Designing a minibinder against DnaJ

The target is the molecular chaperone DnaJ from Luteibacter rhizovicinus.

Target sequence: MLNAKNCRFDIGSGGIPDIVATDVAAALGMVAAGIGREVLCRVWWPDGAKLSKDQLNDMVDALMRDEWAKREASMLDGLLAIATRGSRGQGAYATAHANRWPRLVITERGLTTLAEGYGKVRTAVLNELASAGLCPYCAGRGMTANTMGVYKTCAECTGAGHLRLSDRGRAELAGFSWKTYREGWATVYDWTFQRCTDDLHQAERQFQHALT

Starting binder sequence: SRQAERLRRALRLIRRYKRLEAWAERERARARGKRDRREAEIEISRAFQRWWERVEDFVEWVQ

Modelled complex:
Amino acid sequence: MLNAKNCRFDIGSGGIPDIVATDVAAALGMVAAGIGREVLCRVWWPDGAKLSKDQLNDMVDALMRDEWAKREASMLDGLLAIATRGSRGQGAYATAHANRWPRLVITERGLTTLAEGYGKVRTAVLNELASAGLCPYCAGRGMTANTMGVYKTCAECTGAGHLRLSDRGRAELAGFSWKTYREGWATVYDWTFQRCTDDLHQAERQFQHALT
Amino acid sequence: SRQAERLRRALRLIRRYKRLEAWAERERARARGKRDRREAEIEISRAFQRWWERVEDFVEWVQ
């Protein structure tokens, strides 16, 4: 996926055109700053990265904090439902309560545990997108070449360029026990991964457009 | 009436939440450096945790 979309080539019968470093640099200059651009650079052009590791981490942390805040705020709608409808409103409240993420816990003891949990998710999501989730058979390109230099779609990832980690693989990547991951952090990981993937797909589209 | 009391209590909780949001935004804006931002988030989280305890009290009271 990443490679096939990032590096669109005019693929003829016999080969794939080379992309040179100056073409990549020019195209990356046309991509809007953000998480997607920085992940794209980490995969294909590390020297093109504009954000420090801490800046990228802060951006992803802000996404998770904002989503956490939205889920907490949806409880206000649930409170109003109970207030106006009594028992008929308890379903809306229960749904909002069940959709809550782990709290950004505020005691020194709890903050360390929960703050570390969100940091583990952030670090693992970025790692999966930029490294651990890249198809190892095509190195993220989505295509392979035979000994004659003929390119074909990578059979292992079917052109996607990545292989989604299993939930157990994600737990291991983030450094959670399986129980901890399954019980509280899988939904945070799933959302954050999809949200960053959306940014990455936007950056890929901008990059491809700049190459053409 | 009971419905009126439920509404009054829920609106009080919602107003407190909105004040906490505004206060939290100001605390984040004042924070300088990584350590100061961390301390602000701890304080903000404690305030919202106390608010959630009042929400749980309210839901229990409604039952």

All structures and effects on binding described here are computed predictions, not measurements.

1. If we introduce W52D, should we expect the binder to improve? In the starting design, our first reference, W52 on helix 2 lies against target M75, R100 and R103. Yes, a large improvement is expected, and this variant becomes the reference. D52 forms a salt bridge with target R100 and the binder shifts: its F48 meets target R103, while its Q3 loses a hydrogen bond to target T84. A small acid probably suits this arginine-rich patch better than a bulky ring.

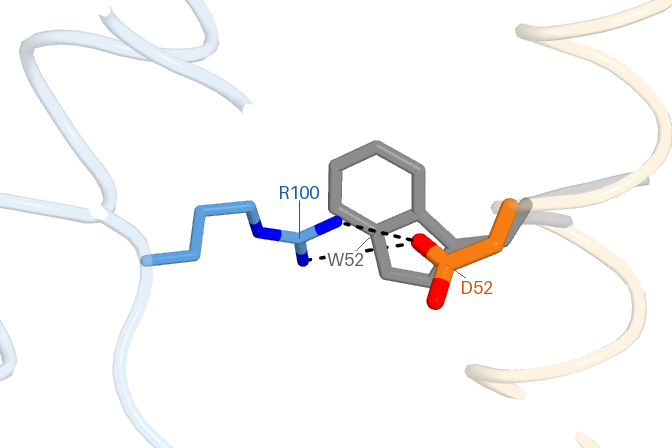
W52D beside target R100, with the old binder laid onto the new pose, the old side chain gray, the new one orange and the target blue. Throughout, dashed lines are the polar contacts of just the one model drawn; only those that persist from model to model count as bonds in the text.

2. How should Y17N + F48E + D52E + V59S rank against the reference? On helix 1, Y17 hydrogen-bonds to target E72 and touches L76; on helix 2, F48, D52 and V59 meet target R103, R100 and Y93, respectively. It is predicted to fall far below the reference. The binder cannot be placed reliably, so there are no new contacts to read. Stripping hydrophobic side chains from both helices is a plausible cause, but no single swap can be blamed.

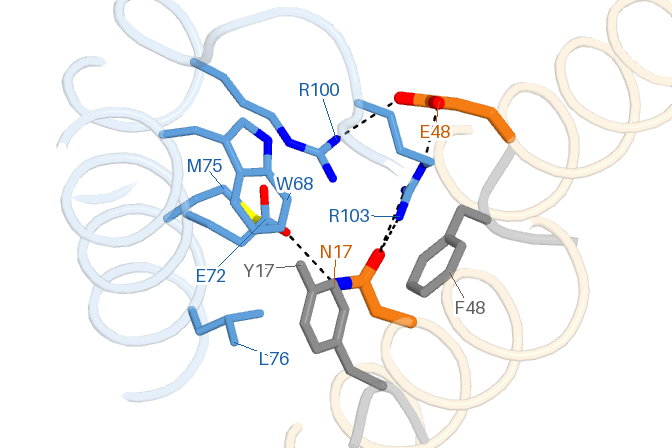
Y17N + F48E, with target residues including E72, L76 and R103.

3. What does L13M + Y17F + R38K + E41A do to binding? On helix 1, L13 grazes target L79 and Y17 hydrogen-bonds to target E72; on helix 2, R38 has no stable partner and E41 brushes target V105 and I106. Predicted binding is reduced. F17 rests on target E72 and L76 without the hydrogen bond, A41 meets target T113, and M13 and K38 change little. Binder Q3 regains its bond to target T84. The missing tyrosine hydroxyl may explain the decline, though that swap is not isolated.

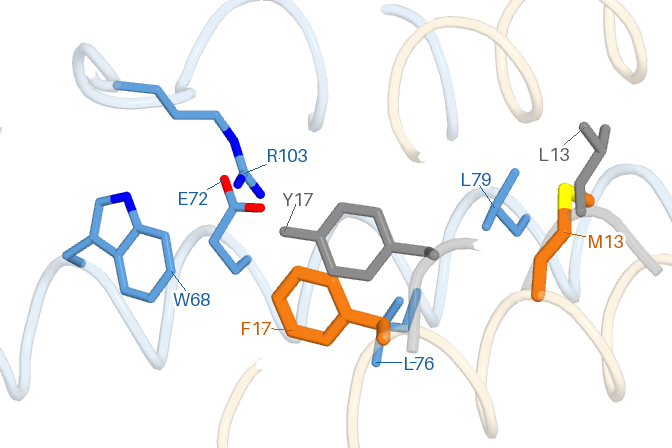
L13M + Y17F, with target residues including E72, L76 and L79.

4. Should we expect F48L to improve the binder? F48, on helix 2, rests against target R103. No, expect no meaningful change, so F48 stays. Leucine covers the same arginine, and binder I14 picks up target L76. This position seems to need no aromatic ring as long as it offers a hydrophobic surface.

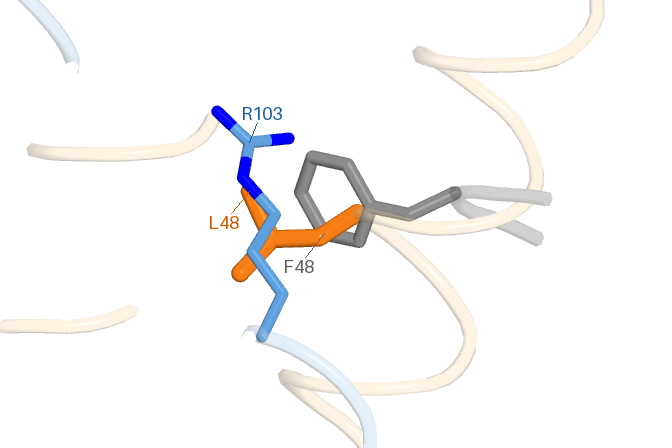
F48L beside target R103.

5. Where should R6Y + L11W rank against the reference? On helix 1, R6 hydrogen-bonds to the backbone of target I82 and A83 and touches G86, while L11 just reaches target L80. The prediction puts it level with the reference, which is kept. Y6 lies on target A83 and W11 on target L80, and binder I14 and R38 gain contact with target L76 and L111. The added packing may offset the lost hydrogen bonds.

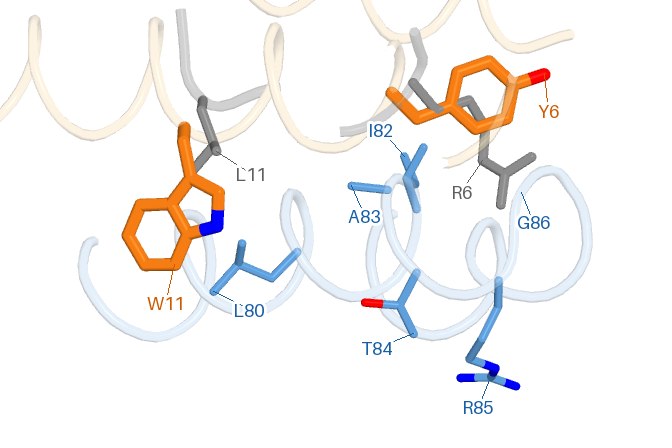
R6Y + L11W, with target L80 and I82 through G86.

6. What is the consequence of R37H for binding? R37 sits on helix 2 with no lasting contact with the target. Predicted binding is essentially unaltered, and the swap is not kept. Histidine finds no partner either, which probably explains why the change in charge and shape matters so little.

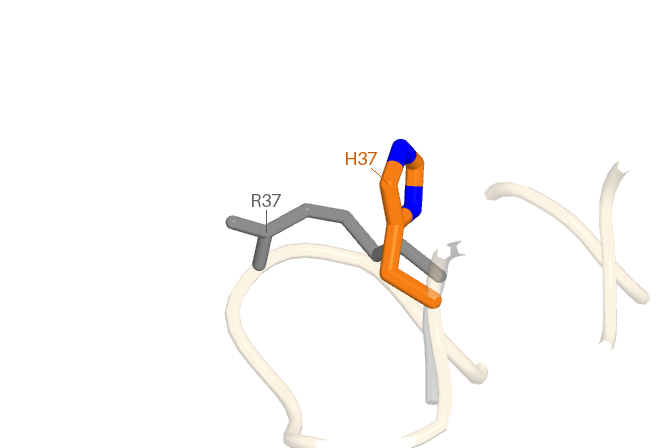
R37H, with the old binder laid onto the new pose and no target residue near enough to draw.

7. If we introduce L7A + L11K + V55I + F58M, should the binder improve? L7 and L11 on helix 1 skim target A83 and L80; on helix 2, V55 contacts target L79 and Y93, and F58 target L79 and I82. No, expect a decline. The binder shifts, putting K11 on target A83, I55 on target M75 and L79, and M58 on target L79 and Y93. Despite new packing along helix 1, binder R6 and Y17 lose their hydrogen bonds to target I82 and E72. Reshaping the hydrophobic centre may pull these polar groups out of line.

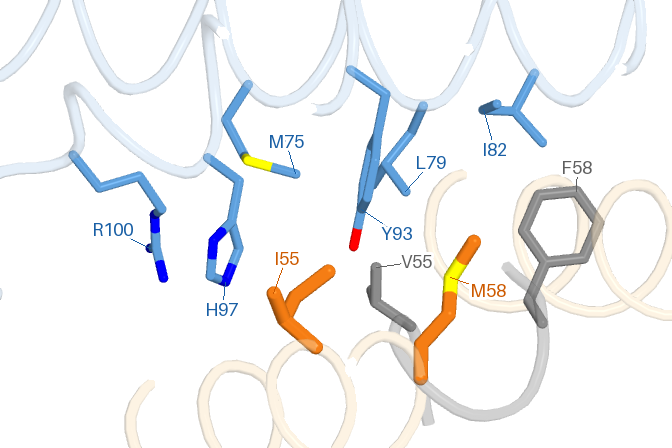
V55I + F58M, with target residues including M75, L79, I82 and Y93.

8. How should R28E + R38S + E56M + Q63N be ranked? R28 on helix 1 lightly touches target L104, E56 on helix 2 grazes target Y93 and H97, the terminal Q63 brushes target Q90, and R38 has no regular partner. It is predicted to be level with the reference and is set aside. In a shifted pose, E28 meets target T107 and T112, N63 hydrogen-bonds to target Q90, and binder E41 reaches target L114. These contacts may be too peripheral to add much.

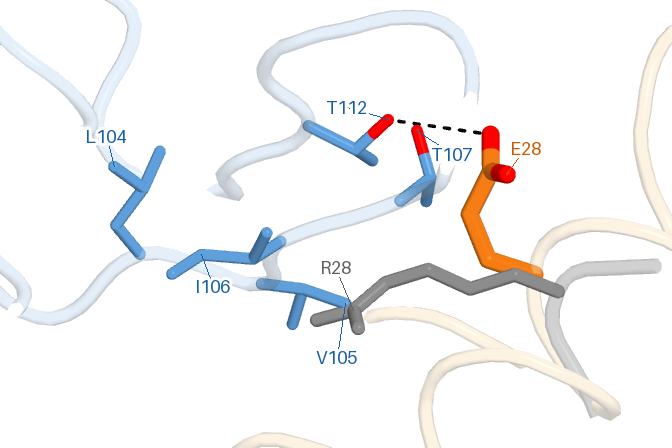
R28E, with target L104 through T107 and T112.

9. How does R37N affect binding? The helix 2 arginine holds no target residue in the reference. Modelled binding is about the same, so the reference stands. N37 also stays out of contact. Elsewhere, binder I14 and R38 meet target L76 and T113, and binder S45 hydrogen-bonds to the backbone of target L104, but these additions bring no evident benefit.

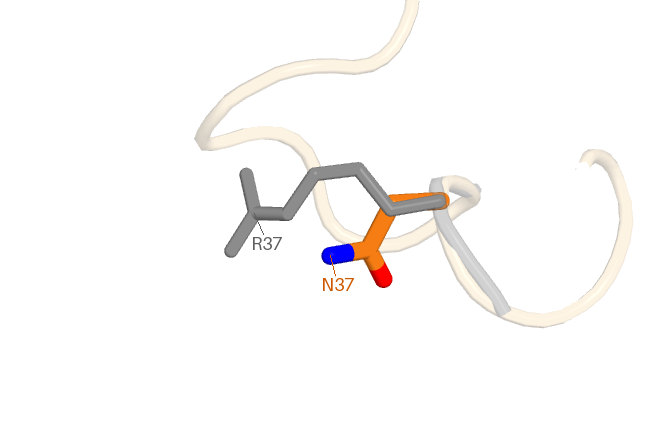
R37N, with the old binder overlaid on the new pose and no target residue within drawing range.

10. Would I14P + Y17D + R28Q + A29I be expected to improve the binder? All lie on helix 1: I14 against target L79 and L80, Y17 against target E72 and L76, R28 faintly touching target L104, and A29 without a partner. No, expect a steep decline. No dependable bound arrangement emerges. Proline probably disrupts the helix, and aspartate would replace an aromatic contact with a negative charge near target E72.

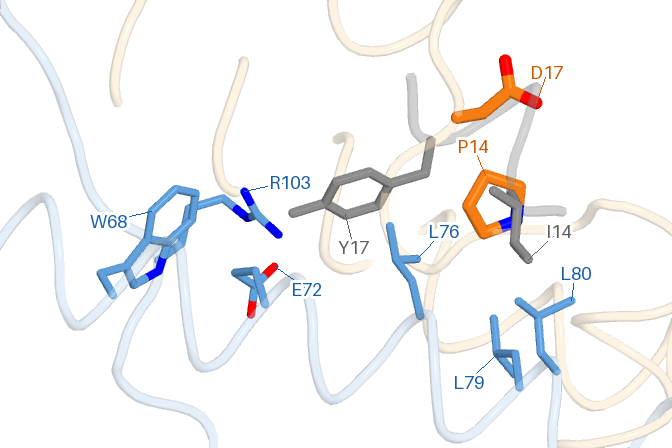
I14P + Y17D laid onto the earlier pose, with target residues including E72, L76, L79 and L80.

11. Where does I14F + A29V stand against the reference? On helix 1, I14 nestles against target L79 and L80, while A29 makes no persistent contact. It stands far below in predicted binding. The binder's position becomes uncertain. Phenylalanine may be too bulky for this leucine surface, but a branched residue at 29, also present in the previous variant, could instead disturb the binder's own fold.

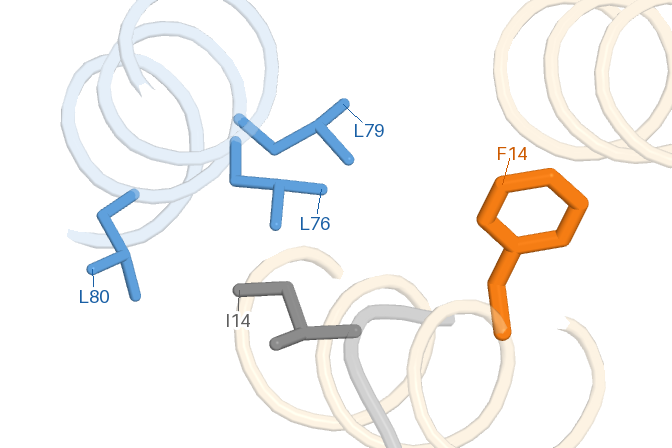
I14F laid onto the earlier pose, with target L76, L79 and L80.

12. What does L7F mean for binding? L7, early in helix 1, only grazes target A83. Predicted binding is practically unchanged, and L7 stays. The ring lies against target A83 and T84, so there appears to be room at this edge but little reward for filling it.

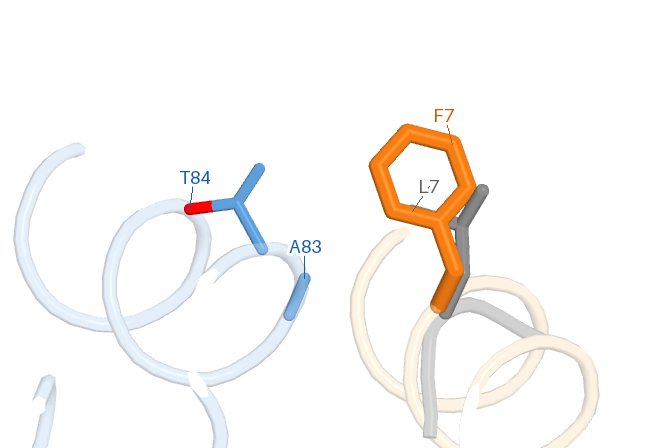
L7F beside target A83 and T84.

13. If we introduce L11G + R38V + I42L + V62A, should we expect a better binder? L11 on helix 1 brushes target L80; on helix 2, R38 and I42 lack stable contacts and V62 rests on target I82. Yes, improvement is expected, and this variant becomes the reference. V38 now sits against target L111, G11 and L42 have no settled partners, and A62 only skims target I82 and Q90. Binder I14 gains target L76, and the backbone of binder V59 hydrogen-bonds to target Q90. The new hydrophobic contact may help, as may smaller side chains that let the helices settle, but the credit belongs to the set.

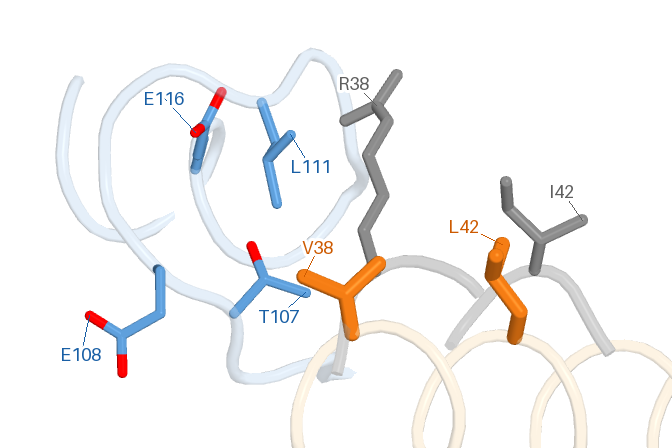
R38V + I42L, with target T107, E108, L111 and E116.

14. How should E41W + V59M rank against this reference? On helix 2, E41 just reaches target V105, while V59 contacts target I82 and Y93 and bonds through its backbone to target Q90. It is predicted to rank below the reference. W41 spreads over target L104, T113 and L114, and M59 keeps valine's partners. However, binder F58 loses target L79, and binder Y17 trades packing on target E72 for M75. The larger side chains may gain surface at the expense of the central fit.

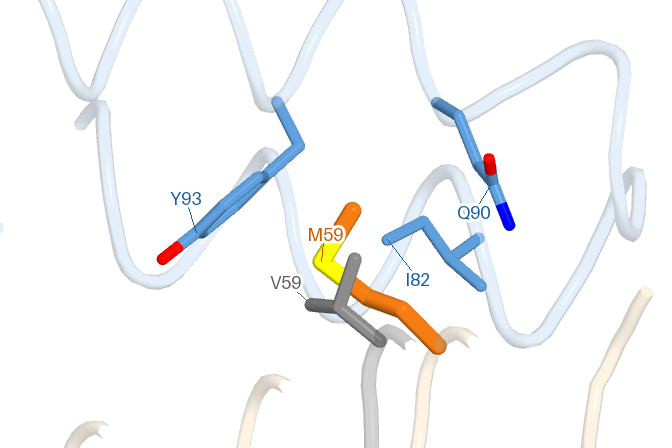
V59M, with target I82, Q90 and Y93.

15. What is the effect of E21K on binding? E21, on helix 1, has no consistent target contact in the reference. Binding is predicted to weaken. K21 has no partner either, but binder Y17 loses its packing on target E72 and a hydrogen bond it has been making to target R103. The effect looks indirect: a positive charge may be unwelcome near that arginine and unsettle the tyrosine.

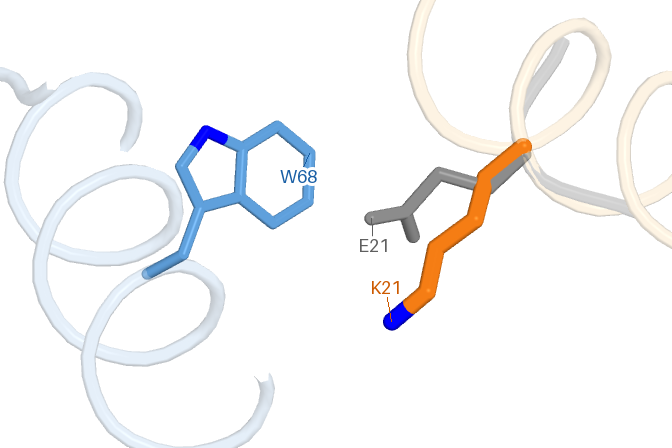
E21K, with target W68.

16. Should we expect an improvement from F58V? F58, on helix 2, spans target L79 and I82. No, expect a large decline. Valine makes no lasting contact, and the backbone of binder V59 loses its hydrogen bond to target Q90. This lone swap ties the loss to position 58, most likely because valine is too short to reach the hydrophobic patch.

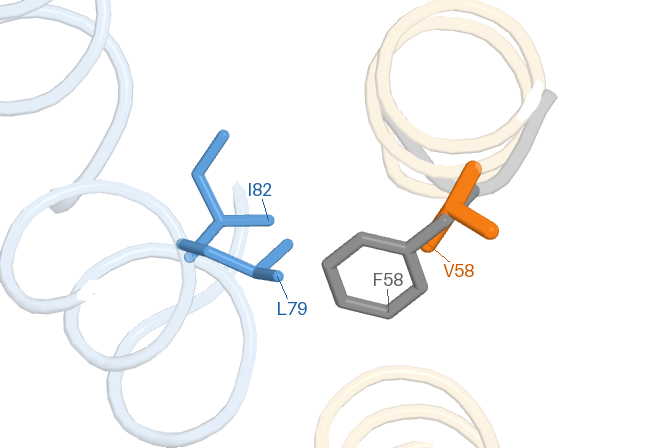
F58V, with target L79 and I82.

17. Where should R16Q + S45F be placed relative to the reference? Neither R16 on helix 1 nor S45 on helix 2 steadily engages the target. It is predicted to rank above the reference and takes its place. F45 lies against target R103 and L104, binder E41 hydrogen-bonds to the backbone of target L114, and Q16 remains unpaired. The ring covering surface that serine left open is the likelier cause, although the swaps are not tested separately.

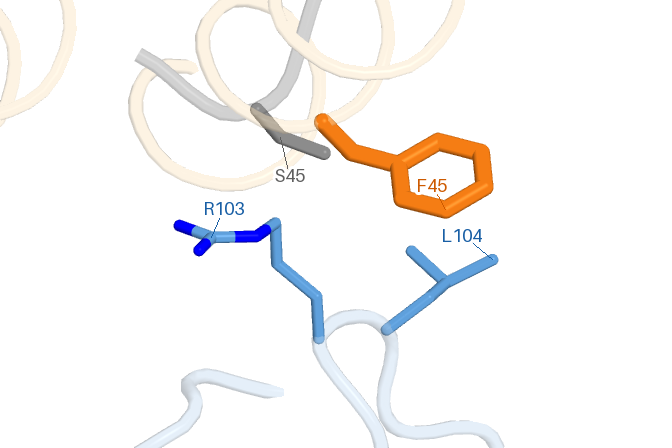
S45F beside target R103 and L104.

18. What happens to binding with A10I + I14F + V55Y + F58L? On helix 1, A10 skims target L79 and A83, and I14 contacts target L76 and L80; on helix 2, V55 and F58 share target L79 and touch target Y93 and I82, respectively. Predicted binding is greatly reduced. The variant has no trustworthy pose. Larger residues at 10, 14 and 55 probably crowd the area around target L79, and losing the ring at 58 may add to the cost.

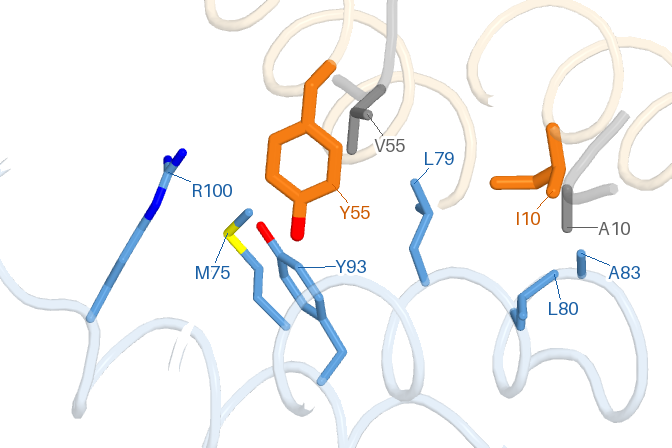
A10I + V55Y, with target residues including L79, A83 and Y93.

The best design is variant 17, which carries L11G + R16Q + R38V + I42L + S45F + W52D + V62A. It is predicted to bind far better than the start, with a confidently modelled interface.

Final binder sequence: SRQAERLRRAGRLIRQYKRLEAWAERERARARGKRDRVEAELEIFRAFQRWDERVEDFVEWAQ

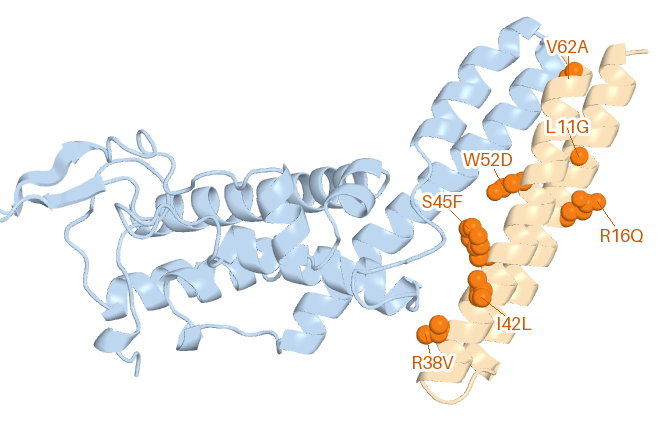
The final complex, with the target pale blue, the binder pale orange and side chains that differ from the start as orange spheres.

The predictions favor a closely fitted hydrophobic face against target M75, L76, L79, L80, I82 and Y93. Binder I14, W51, V55, F58 and V59 supply it, with medium-sized aliphatic residues at 14, 55 and 59 and a large ring at 58, where the evidence is most direct. Alongside, binder Y17 combines packing with hydrogen bonds to target E72 and R103.

Near target R100 and R103, they favor acids paired with hydrophobic cover. Aspartate at binder position 52 gives the largest predicted gain, and binder E21 forms a salt bridge with target R103 in the final model. Phenylalanine at 45 and either phenylalanine or leucine at 48 cover that same arginine. A small hydrophobic residue at 38, facing target L111, may also help. Binder positions 7, 11 and 37 are more forgiving.

The predictions disfavor shrinking binder F58 to valine or reversing the charge of E21. With less certainty, since these swaps come in groups, they also warn against replacing Y17, putting proline or phenylalanine at 14, and enlarging positions 29, 55 or 59. Extra contacts at the edges are favored only when the central fit survives, and often make no predicted difference even then.